The site on this Rieske 2Fe-2S domain-containing protein, from a Deltaproteobacteria bacterium, mixes acidic and basic side chains with small nonpolar patches across its strands and loops. A binder has to cover those patches while leaving each nearby charge either a partner or access to water.

The target sequence is: MIPVADLGEVPPGRKLGRRVAGTRILLVNAGSGIHAYEDRCRHRDVPLCDGKLEQGVLTCPAHEWRYDADTGCAIERPGVRLRRFPVRIEAARILVDIGGSR

The starting binder is a nanobody, numbered sequentially along the chain: QVQLQESGGGLVQAGGSLRLSCAASGRSISNFIMAWFRQTPGKEREFVAAIKMSNGRTLYADSVKGRLTISRGNAKNTVSLQMNVLKPDDTAVYYCAAEDQSAPEPDYYWGQGTQVTVSS

Predicted structure:
Amino acid sequence: MIPVADLGEVPPGRKLGRRVAGTRILLVNAGSGIHAYEDRCRHRDVPLCDGKLEQGVLTCPAHEWRYDADTGCAIERPGVRLRRFPVRIEAARILVDIGGSR
Amino acid sequence: QVQLQESGGGLVQAGGSLRLSCAASGRSISNFIMAWFRQTPGKEREFVAAIKMSNGRTLYADSVKGRLTISRGNAKNTVSLQMNVLKPDDTAVYYCAAEDQSAPEPDYYWGQGTQVTVSS
């Protein structure tokens, strides 16, 4: 588990991109908690942190692929999901497990 | 495992309406995203509309926005697609699709489809 951000940096309705240990991490808070994804659209590898987060829908800035913010599912592309990382909140820090096979 | 069965397809004149229904069995779909896709011969399946069953959030393809409405159905474990002001270009096989939001890996299901034909 690697610290990525303070909890206060990602309030409900917000997202945050971070590079940690060579991995680009997207933190998303759609109101139900913090989720961590690889910050890389599955279409063209564009950073999703540069897109929109509105009403639980994360929109890629390039070709507007739309993802469910709570699960990382590509809504228009069944079977396609963002790479998801385990998250833990500890002492108001957001920790992410970027282990190689998870 | 989830089985999906579409109904409500048929022949309708341009400007007419149809209501499609999709009934799910095997499991509750309360944690699913339910969707409609359509396909014409020789083309890939095209996204039409989706609804997140847990909170009712909807998403539409631009080509159908304002004419087609996805909603949770009246019957338990169902979704519907209200289709208004139909155009010949809406002619297709319409498929119900389901994706389990709680699964750690992609886990999705398709119905067998229902034909919608819009005559000019």

Every structure and binding outcome here is computed, and none is measured. In the starting model, CDR2 faces target Asp68 and Asp70, CDR3 lies along the stretch from target Thr71 to Arg81, and framework aromatics cover target Glu76 and Pro78. Each mutant carries swaps in the binder and is compared with the reference, the best design so far.

Ala50Val + Pro104Glu alters a CDR2 alanine that grazes target Ile75 and a CDR3 proline that grazes target Arg81. The pair is predicted to be strongly deleterious. No reliable pose emerges, so contacts cannot explain the loss. Crowding by valine or a loosened CDR3 could be responsible.

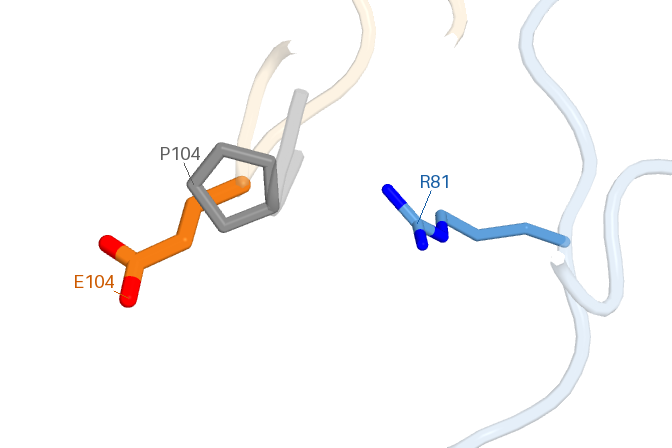
Pro104Glu is shown near target Arg81, with the old side chain gray, the new one orange and the target residue blue. The close-ups each come from a single predicted structure, whose polar contacts are dashed; the discussion ignores those that don't recur across predictions.

Arg57Ala + Pro106Ser changes two contact residues. Arg57 in CDR2 forms a salt bridge with target Asp68, hydrogen-bonds to the Gly56 backbone and rests on Val57, while Pro106 in CDR3 lies against target Gly79 and Arg81. This mutant underperforms badly in silico and cannot be placed with confidence. Lost contacts or lost loop rigidity may be the cause.

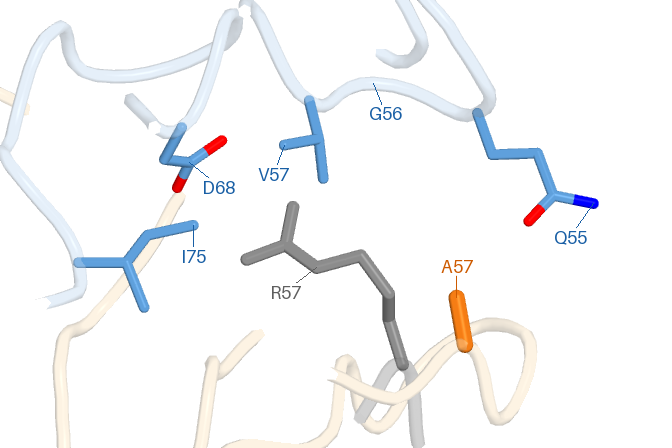
Arg57Ala is shown among target Gly56, Val57 and Asp68.

Asn55Val replaces a CDR2 residue that has no lasting contact with the target. The swap is predicted to be neutral and is not kept. Valine finds no steady partner either, which suggests that the position matters little in this pose.

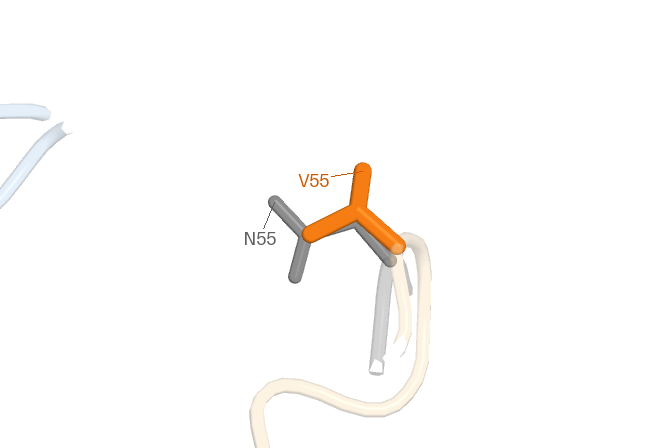
Asn55Val is shown with no target residue near enough to draw.

Gln101Asp + Pro106Lys puts two charges into CDR3, where Gln101 touches and hydrogen-bonds to target Thr71 and Pro106 meets target Gly79 and Arg81. The modelled interface deteriorates sharply, leaving no dependable pose. Repulsion is plausible at both places, since the aspartate would sit near the target's acids and the lysine near its Arg81.

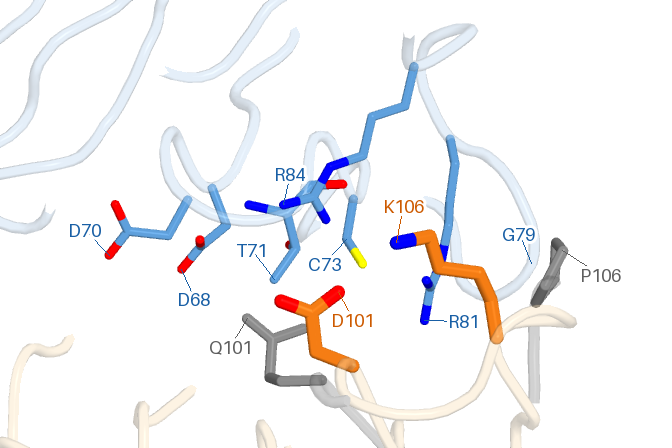
Gln101Asp + Pro106Lys is laid onto the reference pose, near target Asp68, Asp70, Thr71 and Arg81.

Arg57Lys + Asp107Gly exchanges the arginine that reaches target Gly56, Val57 and Asp68, along with a CDR3 aspartate that has no steady partner. The combination is expected to hurt considerably, and the model settles on no clear placement. Keeping a positive charge at binder position 57 is not enough here, although a glycine that slackens CDR3 could equally be at fault.

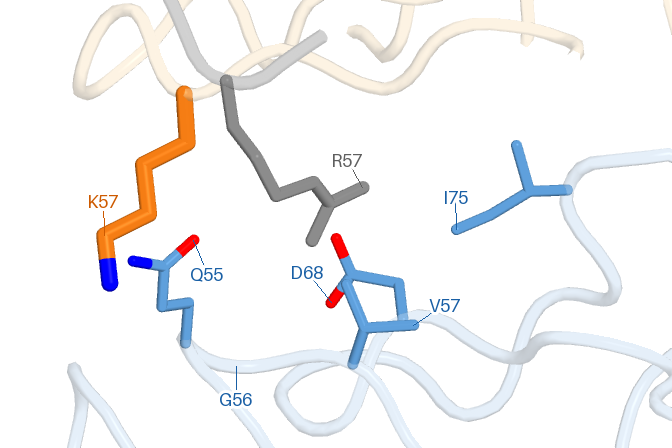
Arg57Lys appears beside target Gly56, Val57 and Asp68.

Glu99Ser + Tyr108Trp acts on both ends of CDR3. Glu99 touches target Cys73 and pairs with Arg81, and binder Tyr108 covers target Pro78 and Gly79. The mutant is predicted to be harmful. Serine makes no steady contact and tryptophan keeps only Pro78. Target Arg81 gains a salt bridge to binder Glu105 but loses its backbone hydrogen bonds with binder Asp100 and Ala103, suggesting a less well seated loop.

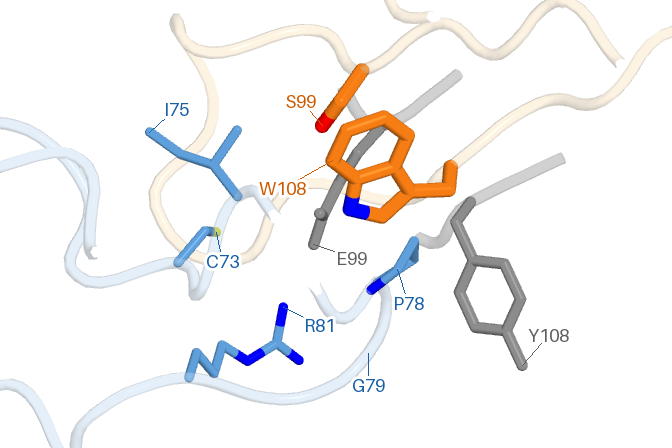
Glu99Ser + Tyr108Trp is shown with target Cys73, Pro78, Gly79 and Arg81.

Asp100Tyr + Tyr108Arg replaces the same tyrosine over target Pro78 and Gly79, plus a CDR3 aspartate that has a backbone hydrogen bond with target Arg81. In silico it underperforms by a wide margin. No pose is trustworthy, but arginine may be a poor substitute for an aromatic ring against proline, and the added bulk at binder position 100 may also interfere.

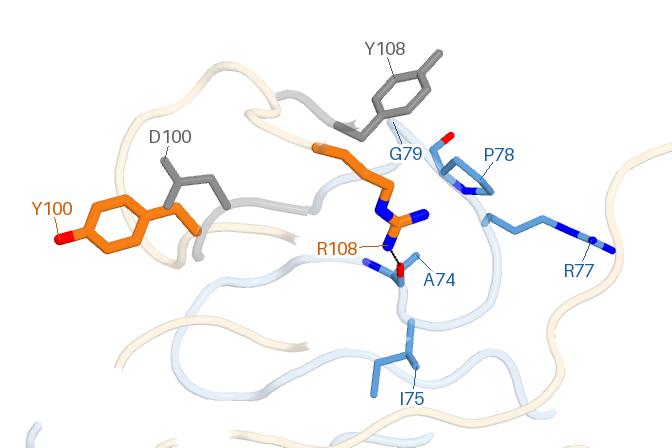
Asp100Tyr + Tyr108Arg is drawn with target Ile75, Arg77, Pro78 and Gly79.

Asn55Val + Arg57Met makes CDR2 more hydrophobic, changing the unengaged asparagine and the arginine that contacts target Gly56, Val57 and Asp68. The modelled interface improves, and this mutant becomes the reference. The pose shifts so that both new side chains rest on target Gln55, with methionine also on target Val57. Binder Lys52 gains a hydrogen bond to the target Gly56 backbone and binder Ile33 reaches target Ile75, while CDR3 gives up polar links to target Arg81 and Thr71.

The arginine's salt bridge is therefore dispensable in this setting. Because Asn55Val alone is neutral, the gain probably needs methionine, whose flexible nonpolar chain suits this patch, though valine may contribute in the new pose.

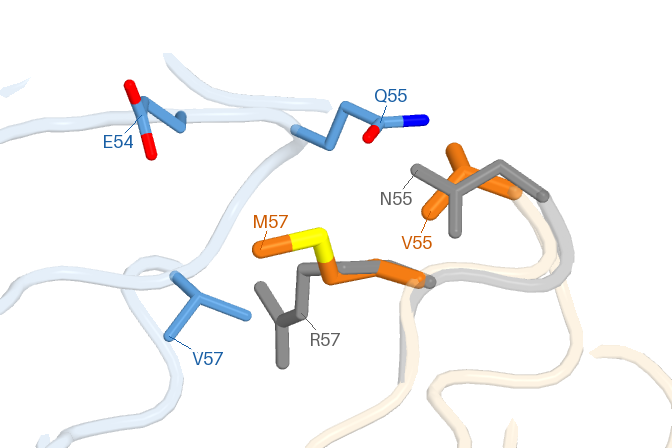
Asn55Val + Arg57Met is shown by target Glu54, Gln55 and Val57, with the earlier binder laid onto the new pose.

Lys52Arg + Asp107Asn alters the CDR2 lysine that bridges target Asp68 and Asp70 and bonds to Gly56, as well as the aspartate that now pairs with target Arg81. These swaps are predicted to be very harmful. Arginine keeps both salt bridges but loses Gly56, and asparagine lets go of Arg81. The broader guanidinium group may fit less well than lysine's compact tip, or the missing CDR3 charge pair may matter.

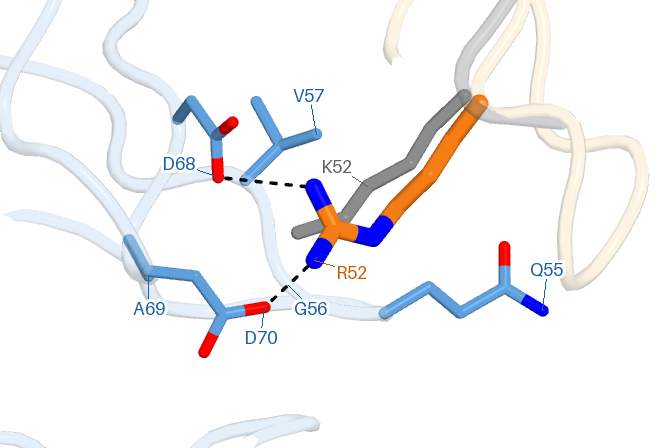
Lys52Arg is shown among target Gly56, Asp68 and Asp70.

Ile33Pro changes the CDR1 residue lying against target Asp68 and Ile75. The swap is expected to hurt. Proline only brushes Asp68, and CDR3 loses packing on target Cys73 and Ile75, despite a new salt bridge from binder Glu105 to target Arg81. Isoleucine probably fills space that proline cannot, and proline may also distort the backbone.

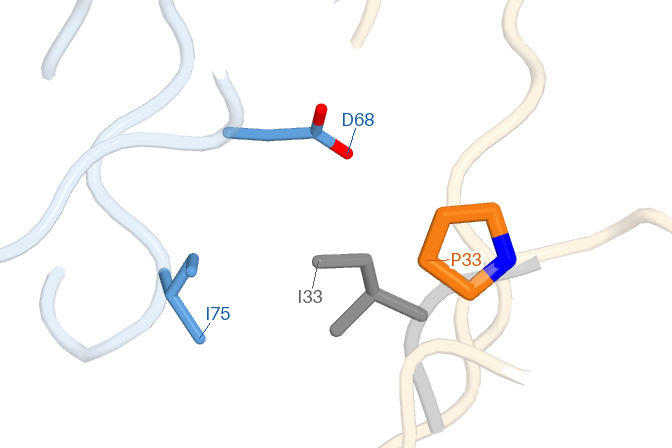
Ile33Pro appears beside target Asp68 and Ile75.

In Leu59Asp + Gln101Tyr, the CDR2 leucine being replaced sits against target Val57, Arg66 and Ile75, while the glutamine hydrogen-bonds to target Asp68 and touches Thr71. The mutant underperforms severely in silico and has no convincing pose. Burying a carboxylate in the leucine's largely nonpolar niche would be costly, although the tyrosine's share is unknown.

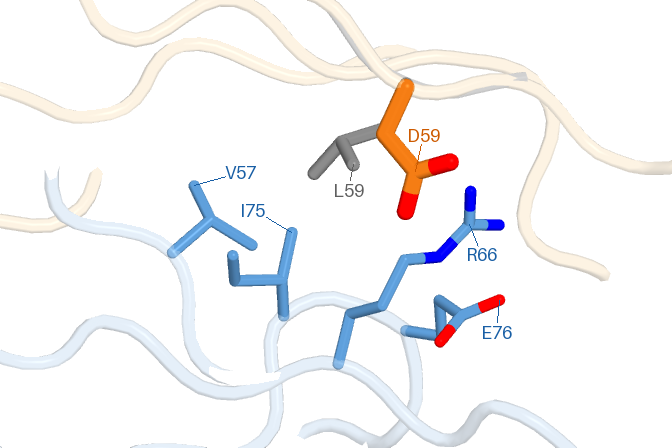
Leu59Asp is laid onto the reference pose, near target Val57, Arg66, Ile75 and Glu76.

Glu99Met removes a CDR3 acid that, in the shifted pose, hydrogen-bonds to target Thr71, touches Cys73 and lies close to Asp68. It is predicted to be beneficial and is carried forward. Methionine keeps the Cys73 contact, though packing is lost between binder Lys52 and target Gly56 and between binder Tyr108 and target Ile75. Relief of repulsion from Asp68, with a nonpolar partner for the cysteine, likely outweighs the lost contacts.

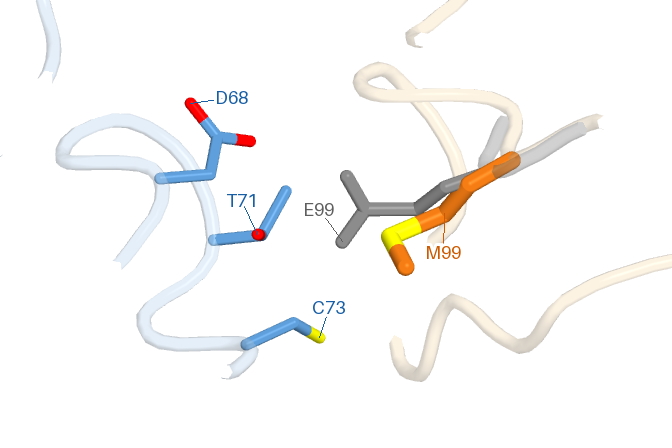
Glu99Met is shown with target Asp68, Thr71 and Cys73.

Glu105Gln + Asp107Glu adjusts two CDR3 acids that now only skim target Arg81, the aspartate also skimming Gly79. The pair is predicted to be harmless but no help, so the reference stands. Glutamine has no steady contact and the new glutamate just reaches Arg81, consistent with peripheral positions that accept mild changes.

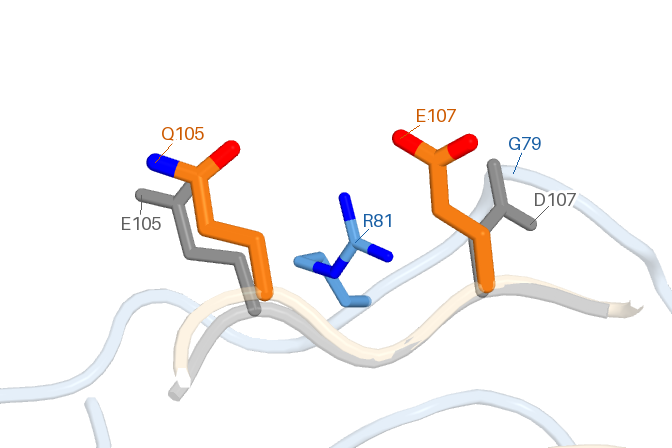
Glu105Gln + Asp107Glu is drawn near target Gly79 and Arg81.

Leu59Arg + Asp107Thr exchanges the leucine on target Val57, Arg66 and Ile75 and the aspartate at the edge of target Gly79 and Arg81. The modelled interface deteriorates greatly. The new arginine keeps only Arg66, a like charge, and binder Tyr60 loses its backbone hydrogen bond to that residue. Binder Met57 gains target Glu54 and threonine stays marginal, so repulsion and lost packing at position 59 seem the likelier cause.

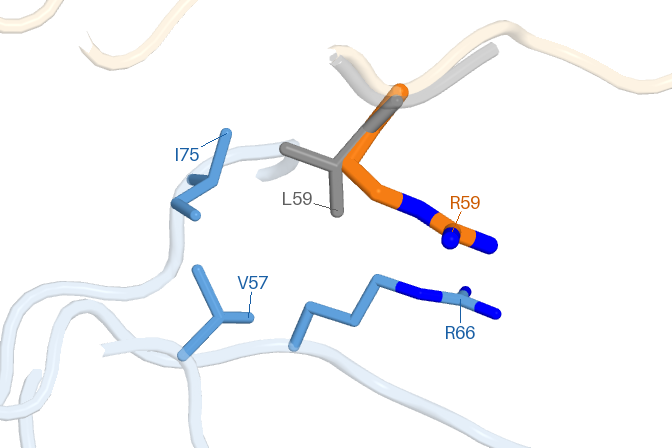
Leu59Arg appears among target Val57, Arg66 and Ile75.

Phe32Tyr + Gln101Glu changes a CDR1 ring with no steady target contact and the glutamine that touches and hydrogen-bonds to target Asp68. This mutant outperforms the reference in silico and replaces it. Tyrosine still has no steady partner, while glutamate lies against target Asp68 and Thr71, close to the negative charges of both Asp68 and Asp70. Binder Ile33 loses target Ile75, and binder Lys52 trades its hydrogen bond to target Gly56 for packing. These contacts do not explain the gain, and neither swap can be credited alone.

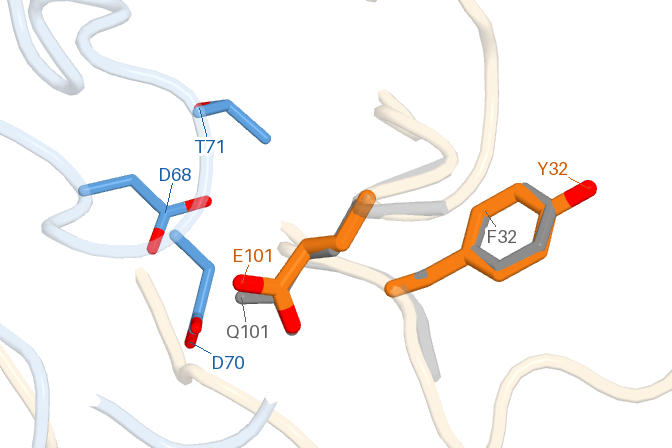
Phe32Tyr + Gln101Glu is shown with target Asp68, Asp70 and Thr71.

Glu105Gly + Tyr108Phe trims a glutamate that brushes target Arg81 and Arg102, and a tyrosine that covers target Pro78 and now hydrogen-bonds to the Ile75 backbone. The result is predicted to be highly deleterious. Phenylalanine touches Ile75 and Pro78 but lacks the hydroxyl for that bond. Among other rearrangements, binder Tyr60 loses its bond to target Arg66 and binder Leu59 leaves target Val57. The missing hydroxyl, a more flexible CDR3, or both may unseat the binder.

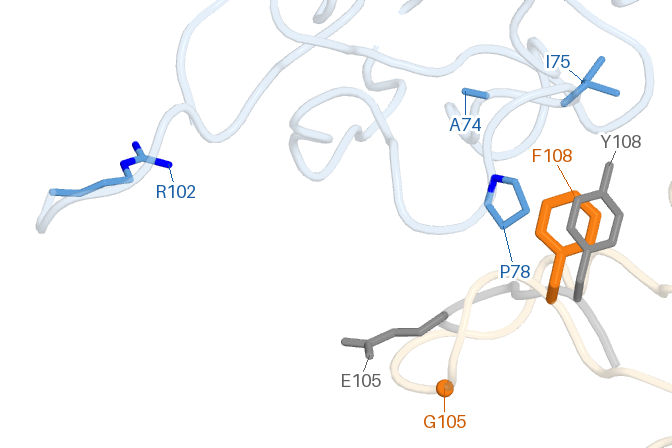
Glu105Gly + Tyr108Phe is drawn with target Ile75, Pro78 and Arg102.

Met57Pro + Asp107Glu replaces the methionine on target Gln55 and Val57 and lengthens the aspartate that grazes target Gly79 and Arg81. The mutant underperforms in silico. Proline retains only Gln55, and binder Glu101 slips off target Thr71. Since Asp107Glu is tolerated in an earlier pair and remains marginal here, proline's short reach or constrained backbone is the more probable cause.

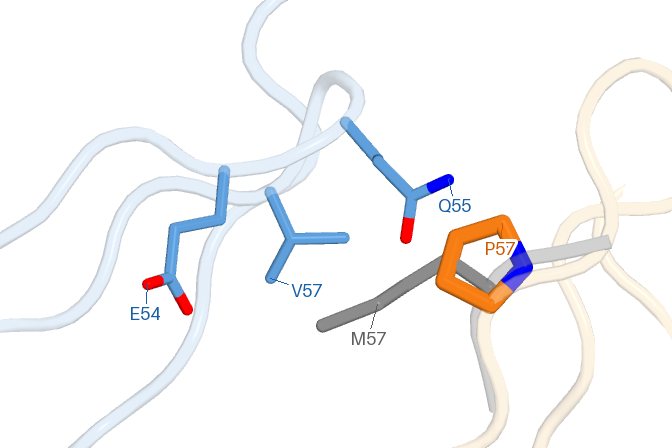
Met57Pro appears beside target Glu54, Gln55 and Val57.

Lys52Arg + Leu59Trp enlarges two CDR2 residues, the lysine at target Gly56, Asp68 and Asp70 and the leucine at target Val57, Arg66 and Ile75. Together they are expected to hurt a great deal. Arginine keeps Asp68 and bonds to the target Gln55 backbone but loses Asp70. Tryptophan loses Ile75, and the bond from binder Tyr60 to target Arg66 again disappears. The larger side chains may keep CDR2 from seating closely.

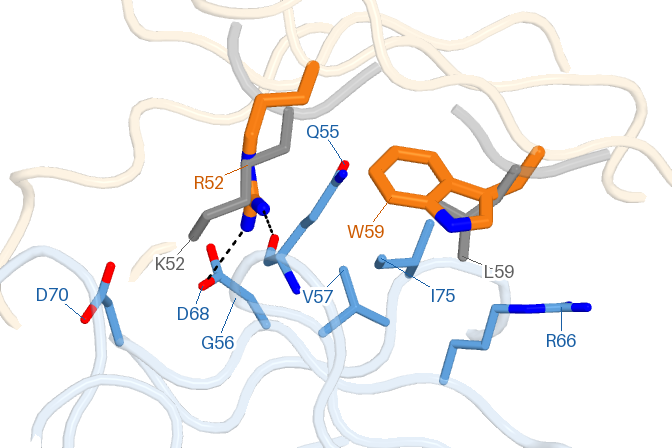
Lys52Arg + Leu59Trp is shown with target Gln55, Val57, Arg66, Asp68, Asp70 and Ile75.

The best design overall is Phe32Tyr + Asn55Val + Arg57Met + Glu99Met + Gln101Glu, which far outperforms the starting nanobody in silico and has a confidently predicted interface.

Its sequence is: QVQLQESGGGLVQAGGSLRLSCAASGRSISNYIMAWFRQTPGKEREFVAAIKMSVGMTLYADSVKGRLTISRGNAKNTVSLQMNVLKPDDTAVYYCAAMDESAPEPDYYWGQGTQVTVSS

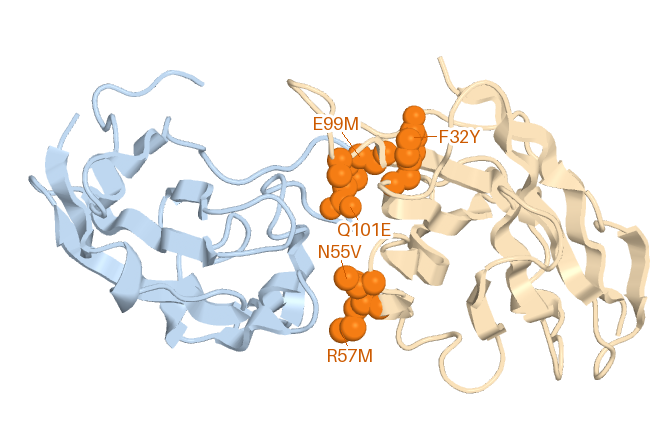
The whole final complex is shown with the target pale blue, the binder pale orange and the side chains that differ from the start as orange spheres.

The predictions favor a binder with one well-placed positive charge surrounded by nonpolar packing. Binder Lys52 supplies that charge to target Asp68 and Asp70. Around it, they favor isoleucine at 33, methionine at 57 alongside valine at 55 for the target's Gln55 and Val57, and leucine at 59 for its Val57, Arg66 and Ile75. In CDR3, the preference is for uncharged methionine at 99 against target Cys73, proline at 106, and tyrosine at 108, whose ring covers target Pro78 while it bonds to the Ile75 backbone. Binder Tyr32 and Glu101 are supported only as a pair. Framework Phe37, Phe47 and Trp110 cover target Glu76 and Pro78, though no swap tests them.

The models argue against proline at binder positions 33 or 57, arginine at 52, charge or extra bulk at 59, and replacing Pro106 or Tyr108. Most of those warnings rest on paired swaps, so the blame on any one residue is provisional. They also favor preserving the backbone hydrogen bond between binder Tyr60 and target Arg66, whose loss repeatedly accompanies a large drop in predicted binding.